The target was a RES domain-containing protein from unclassified Acidobacteriota.

Target sequence: MGHRPGCATSGCRADSHPIWRLQLVLVWRLSAKQYWKFDGAGAKAVGGRWNSPGYAVVYTSASASLATLEFLAHVTRMRRVRDLVLTSAELPDDMRIERIGFSDLPAGWREFPSPEYLQKIGDEWITRRASAVLAVPSAVIPQENNYLLNPNHPDFKRVRPNRPVPFPLDPRLT

Starting minibinder sequence: EEESEISEEEKEEIKKRLVKIYYKYFSKKYPNYSPERIMEMAIEAAEYVIDNDIEDVKNYTDEDVEEVVFQATYF

All structures and binding outcomes came from computed predictions, and none was measured.

The first mutant of the starting reference was Y48G/Y74F. Binder Tyr48 had rested against target Tyr35, Ala41, Gly42 and Ala45, while binder Tyr74 had contacted target Leu30 and Phe71 and hydrogen-bonded to the Leu30 backbone. The mutant was predicted to bind more weakly than the reference. It could not be placed reliably, leaving each mutation's contribution unknown.

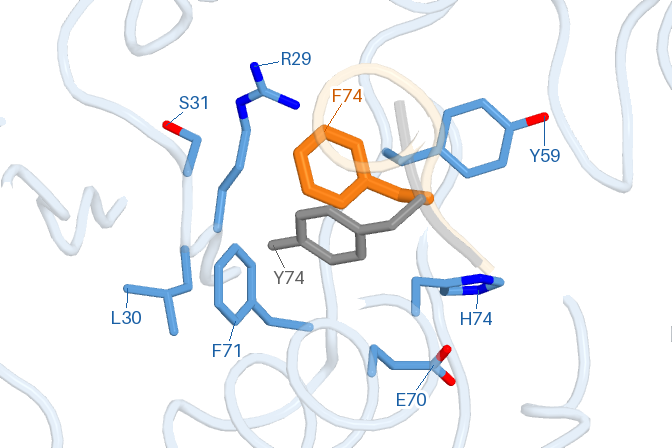
Y74F near target Leu30 and Phe71, with the old side chain gray, the new one orange and target residues blue. Throughout, dashed lines are the polar contacts of just the one model drawn; some don't hold up in repeat predictions, and the text doesn't count them.

In D56Y/F70G, binder Asp56 had formed a salt bridge with target Arg82, and binder Phe70 had lacked a steady partner. Modelled to bind better, the mutant was kept as the reference. Tyr56 lay against target Arg80 and Arg82, Gly70 grazed target His74, and binder Asp53 now paired with Arg82. Adding aromatic packing while retaining a salt bridge may have helped, although neither mutation was tested alone.

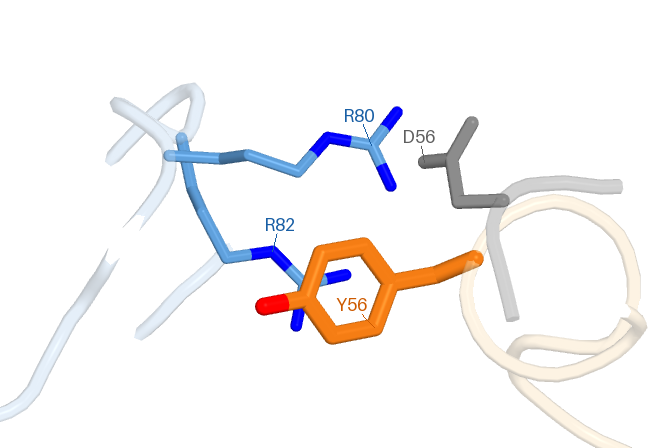
D56Y beside target Arg80 and Arg82.

D53E/T73A altered two loop residues. Binder Asp53 had engaged target Gln34, Tyr35 and Arg82, and binder Thr73 had hydrogen-bonded to the backbone of target Gly47. Predicted affinity decreased sharply relative to the reference. The binder shifted, Glu53 found no stable partner, and the Ala73 backbone bonded to target His74. Glutamate may have been too long for the site, and alanine lacked threonine's hydroxyl.

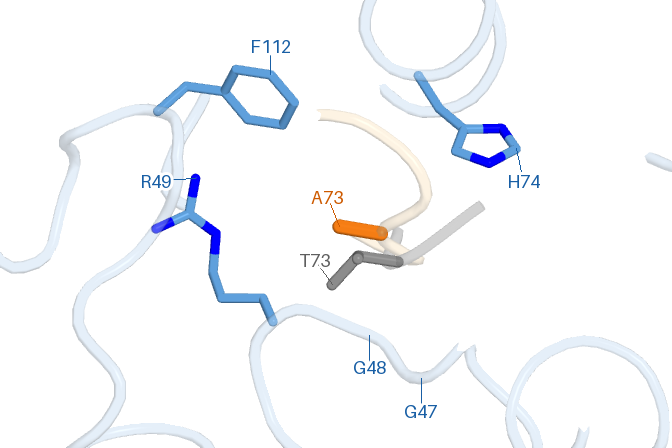
T73A near target Gly47 and His74, with the old binder laid onto the new pose.

The binder was changed by N52Y in helix 2, where Asn52 had only brushed target Gln34 and Tyr35. What followed was a predicted impairment of binding. Tyr52 contacted target Ala32, Tyr35, Met78 and Arg80, but the binder moved and its Asp53 let go of Tyr35. The larger side chain apparently gained contacts at the expense of more useful ones.

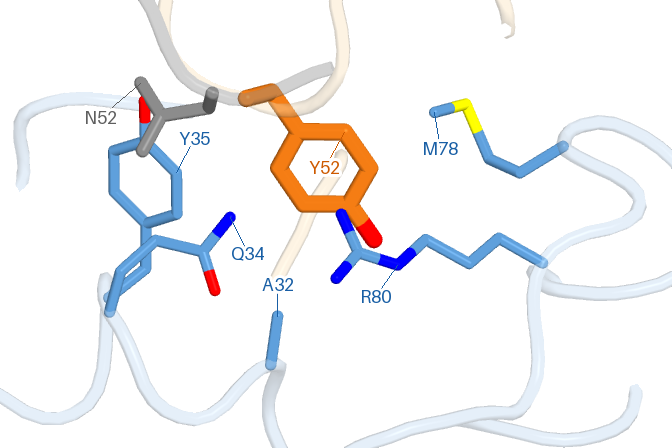
N52Y among target Tyr35, Met78 and Arg80, with the old binder superposed on the new pose.

E67R reversed a charge in binder helix 4, where Glu67 had lightly touched target Arg77, Met78, Arg79 and Arg80. The mutant was expected to bind far less avidly than the reference. In a shifted pose, Arg67 merely grazed target Phe112. Repulsion from the arginine-rich patch was a plausible cause.

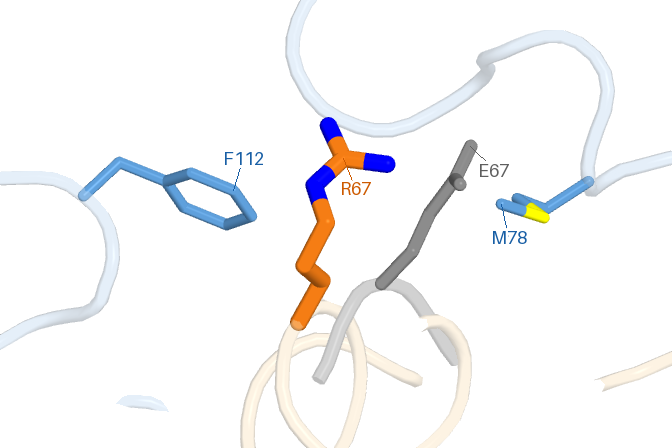
E67R near target Met78 and Phe112, with the old binder overlaid on the new pose.

A45N replaced binder Ala45, which had made marginal contact with the target's Ala45 and Val46. In sum, the prediction was a large setback. Asn45 hydrogen-bonded to the backbone of target Ala45, but binder Tyr48 lost its contact there, and binder Tyr30 and Asp53 each lost a polar link. This close, nonpolar spot probably suited a small side chain.

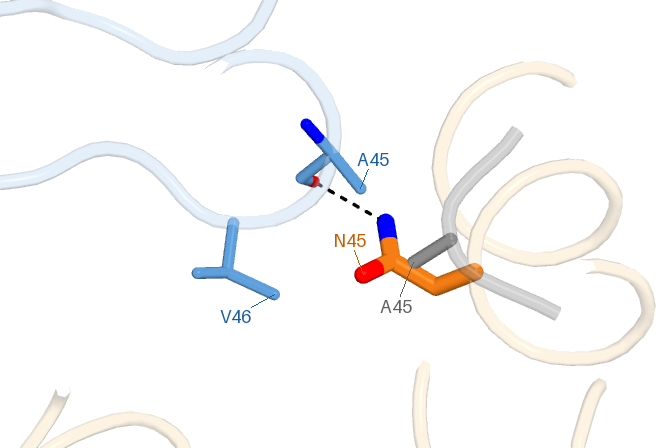
Binder mutation A45N facing target Ala45 and Val46.

Y30W enlarged a binder loop residue that had leaned on target Pro53 and hydrogen-bonded to target Gln119. Much weaker binding than the reference was predicted. Trp30 retained the proline contact but not the hydrogen bond, suggesting that the tyrosine hydroxyl mattered.

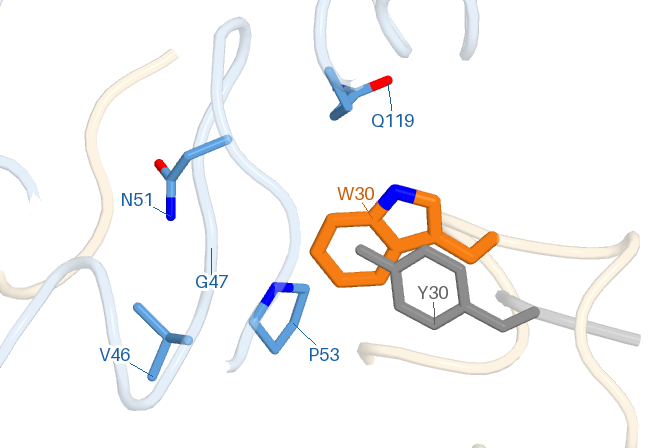
Y30W beside target Pro53 and Gln119.

E67W/V69L changed binder Glu67, loosely associated with target Arg77 through Arg80, and binder Val69, at the edge of target Val46. Modelled to bind worse, the mutant was dropped. Trp67 settled on target Val75, while Leu69 still scarcely reached Val46. As with E67R, removing an acid near the arginines may have hurt, though its effect was not isolated here.

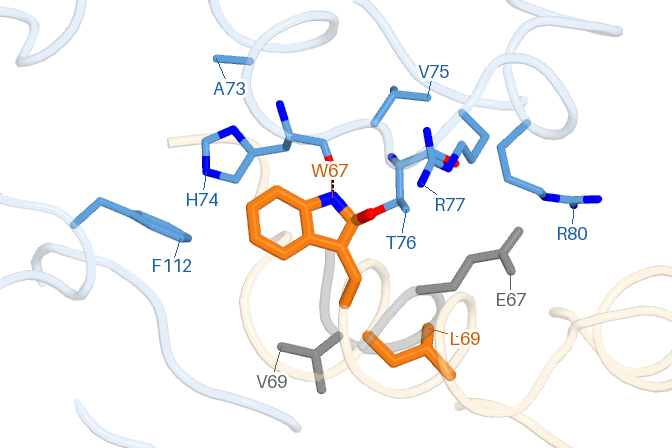
E67W/V69L with target Val75, Arg77 and Arg80.

In F26R/E63D, binder Phe26 had covered target Val46 from helix 1, and binder Glu63 had skimmed target Arg79. Computed affinity fell far below that of the reference. No reliable pose emerged, so a penalty for placing charge against valine remained conjecture.

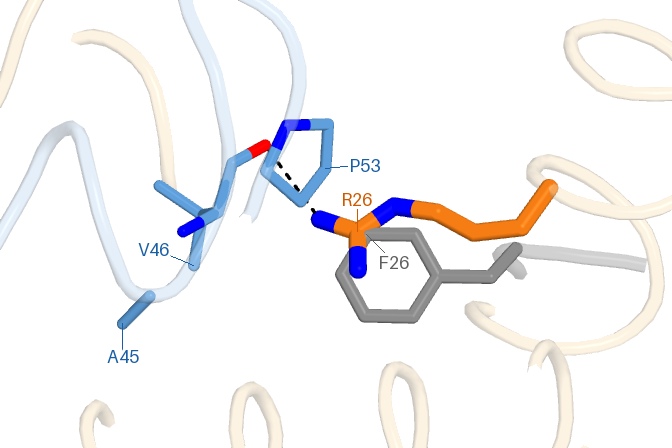
F26R near target Ala45, Val46 and Pro53.

F26V/Q71V changed the same phenylalanine along with binder Gln71, which had lightly contacted target Ala32, Met78 and Arg82. The predicted consequence was severely impaired binding, and the binder's placement was again uncertain. Both Phe26 mutants were consistent with a need for a large nonpolar side chain, but each carried a second mutation.

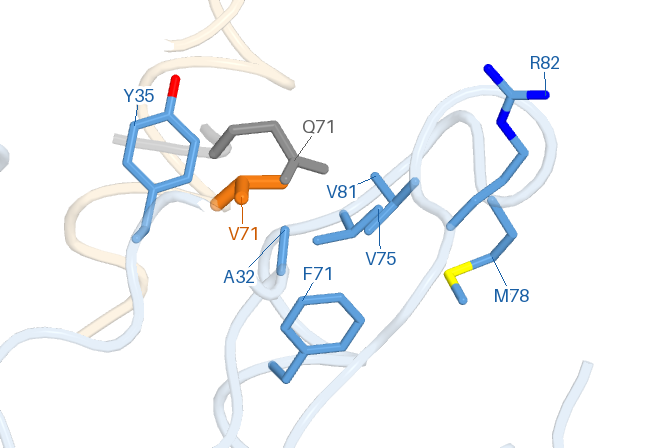
Q71V near target Ala32, Met78 and Arg82.

D53Q/T73A returned to binder Asp53, partner of target Gln34, Tyr35 and Arg82, and binder Thr73, partner of target Gly47. The mutant was expected to bind much less avidly than the reference. The pose shifted, Gln53 held no lasting contact, and the Ala73 backbone again bonded to target His74. Neither longer side chain reproduced the aspartate's contacts, although the shared T73A could also have explained both outcomes.

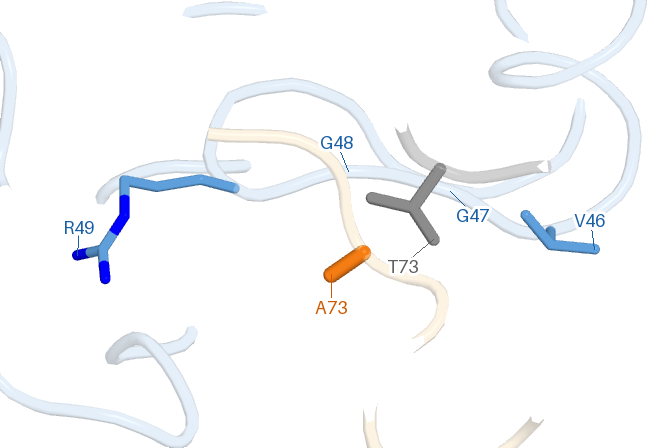
T73A beside target Val46, Gly47, Gly48 and Arg49.

Y30N/Y74N replaced binder Tyr30, which had engaged target Pro53 and Gln119, and binder Tyr74, which had lain against target Glu70 and His74. Overall, it was a predicted setback. Asn30 only brushed target Glu116 and Gln119, and Asn74 made faint contacts around target Leu30 and Phe71. Asparagine was probably too short to substitute for the rings.

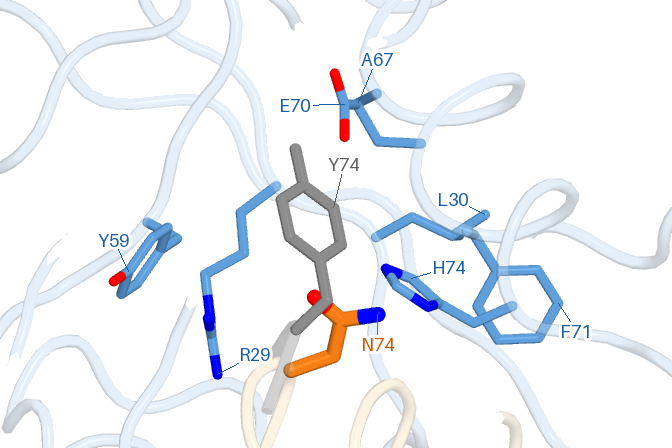
Y74N near target Leu30, Glu70, Phe71 and His74.

A72V enlarged a residue in binder helix 4 that had scarcely reached target Gly42 and Ala43. The mutant was predicted to bind more strongly and became the reference. Val72 nestled against target Tyr35, Gly42 and Val46, and binder Tyr74 regained contact with target Phe71. The added methyl groups likely filled a nonpolar gap.

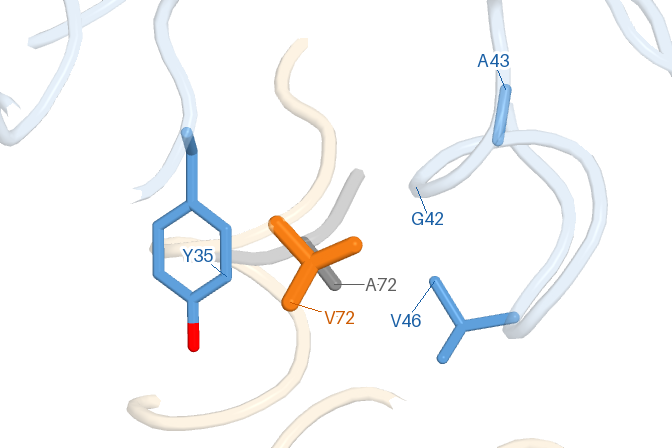
A72V among target Tyr35, Gly42, Ala43 and Val46.

Y48H/D53E altered binder Tyr48, which had spanned target Tyr35, Ala41, Gly42 and Ala45, and binder Asp53, which had held target Gln34, Tyr35 and Arg82. With far worse modelled binding, it was discarded. The binder shifted, His48 kept only target Gly42 and Ala45, and Glu53 bonded to target Tyr35 only through its backbone. A loosened hold on Tyr35 and the missing salt bridge may both have contributed.

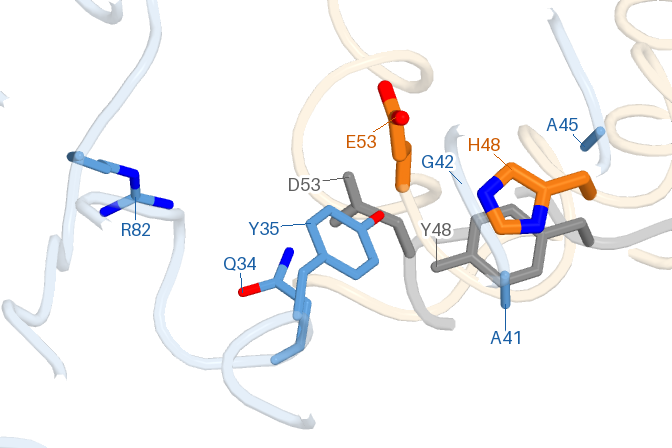
Y48H/D53E with target Tyr35, Gly42, Ala45 and Arg82.

In N32H/T73N, binder Asn32 had made no persistent contact, while binder Thr73 had touched target Val46 and bonded to the target Gly47 backbone. Predicted affinity increased, and both mutations entered the reference. His32 hydrogen-bonded to target Glu116, and Asn73 preserved the Gly47 bond while contacting target Ala43 and Tyr59. Binder Glu44 also gained a salt bridge with target Lys44. Either mutation could have helped by extending the interface.

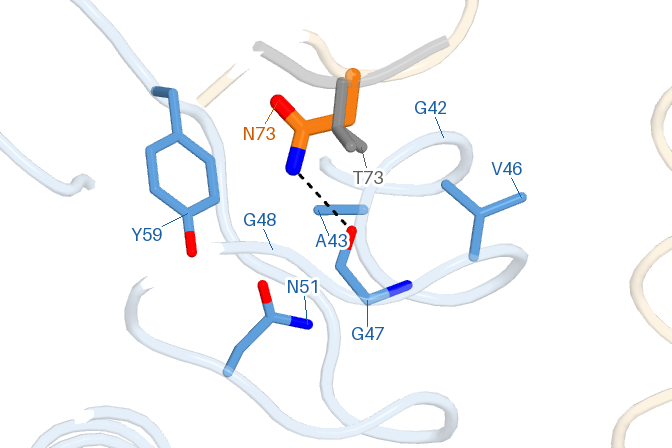
T73N near target Ala43, Gly47 and Tyr59.

The binder was changed by Y48Q/Y56F. Its Tyr48 had covered target Tyr35, Ala41, Gly42 and Ala45, and its Tyr56 had rested on target Arg80 and Arg82, hydrogen-bonding to the former. A large predicted impairment followed. The binder adopted a different pose, with Gln48 on target Pro53 and Phe56 on target Lys44 and Ala45. Losing the Tyr48 ring, the Tyr56 hydroxyl or both may have removed an anchor.

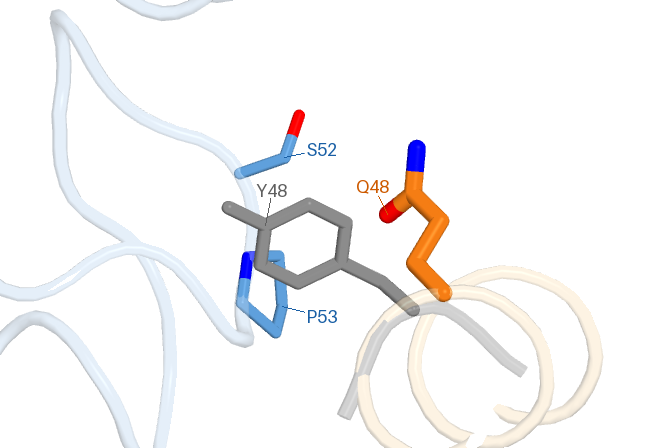
Y48Q near target Ser52 and Pro53, with the old binder laid onto the new pose.

The best design therefore carried N32H/D56Y/F70G/A72V/T73N. Its interface was confidently modelled, and it was predicted to bind far better than the start.

Final sequence: EEESEISEEEKEEIKKRLVKIYYKYFSKKYPHYSPERIMEMAIEAAEYVIDNDIEYVKNYTDEDVEEVVGQVNYF

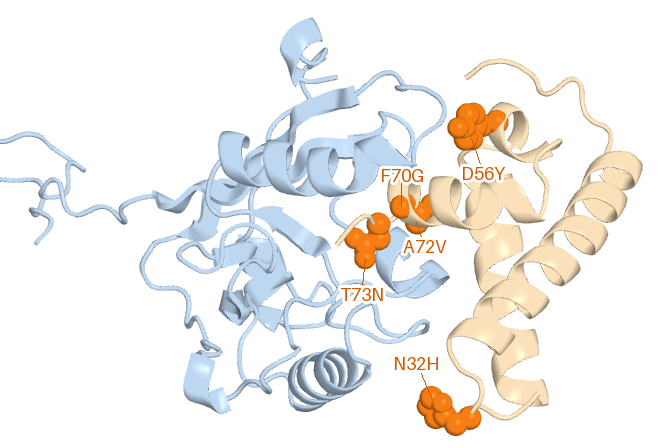
The final complex, with the target pale blue, the binder pale orange and side chains that differ from the start as orange spheres.

The predictions favored a binder that covered target Tyr35 and the Ala41–Val46 helix with rings at positions 26 and 48, valine at 72 and a small residue at 45. At the target's arginine-rich loop, they favored binder Asp53, Tyr56 and an acid at 67. Hydrogen-bonding side chains completed the interface: binder Tyr30 to target Gln119, binder His32 to target Glu116, and binder Asn73 and Tyr74 to the target backbone at Gly47 and Leu30. Only positions 30, 45, 52, 67 and 72 were tested singly, so the other preferences were less certain. The predictions argued against positive charge at 67, added bulk at 45 or 52, tryptophan at 30, and combinations that shrank the contacting aromatic residues or replaced Asp53.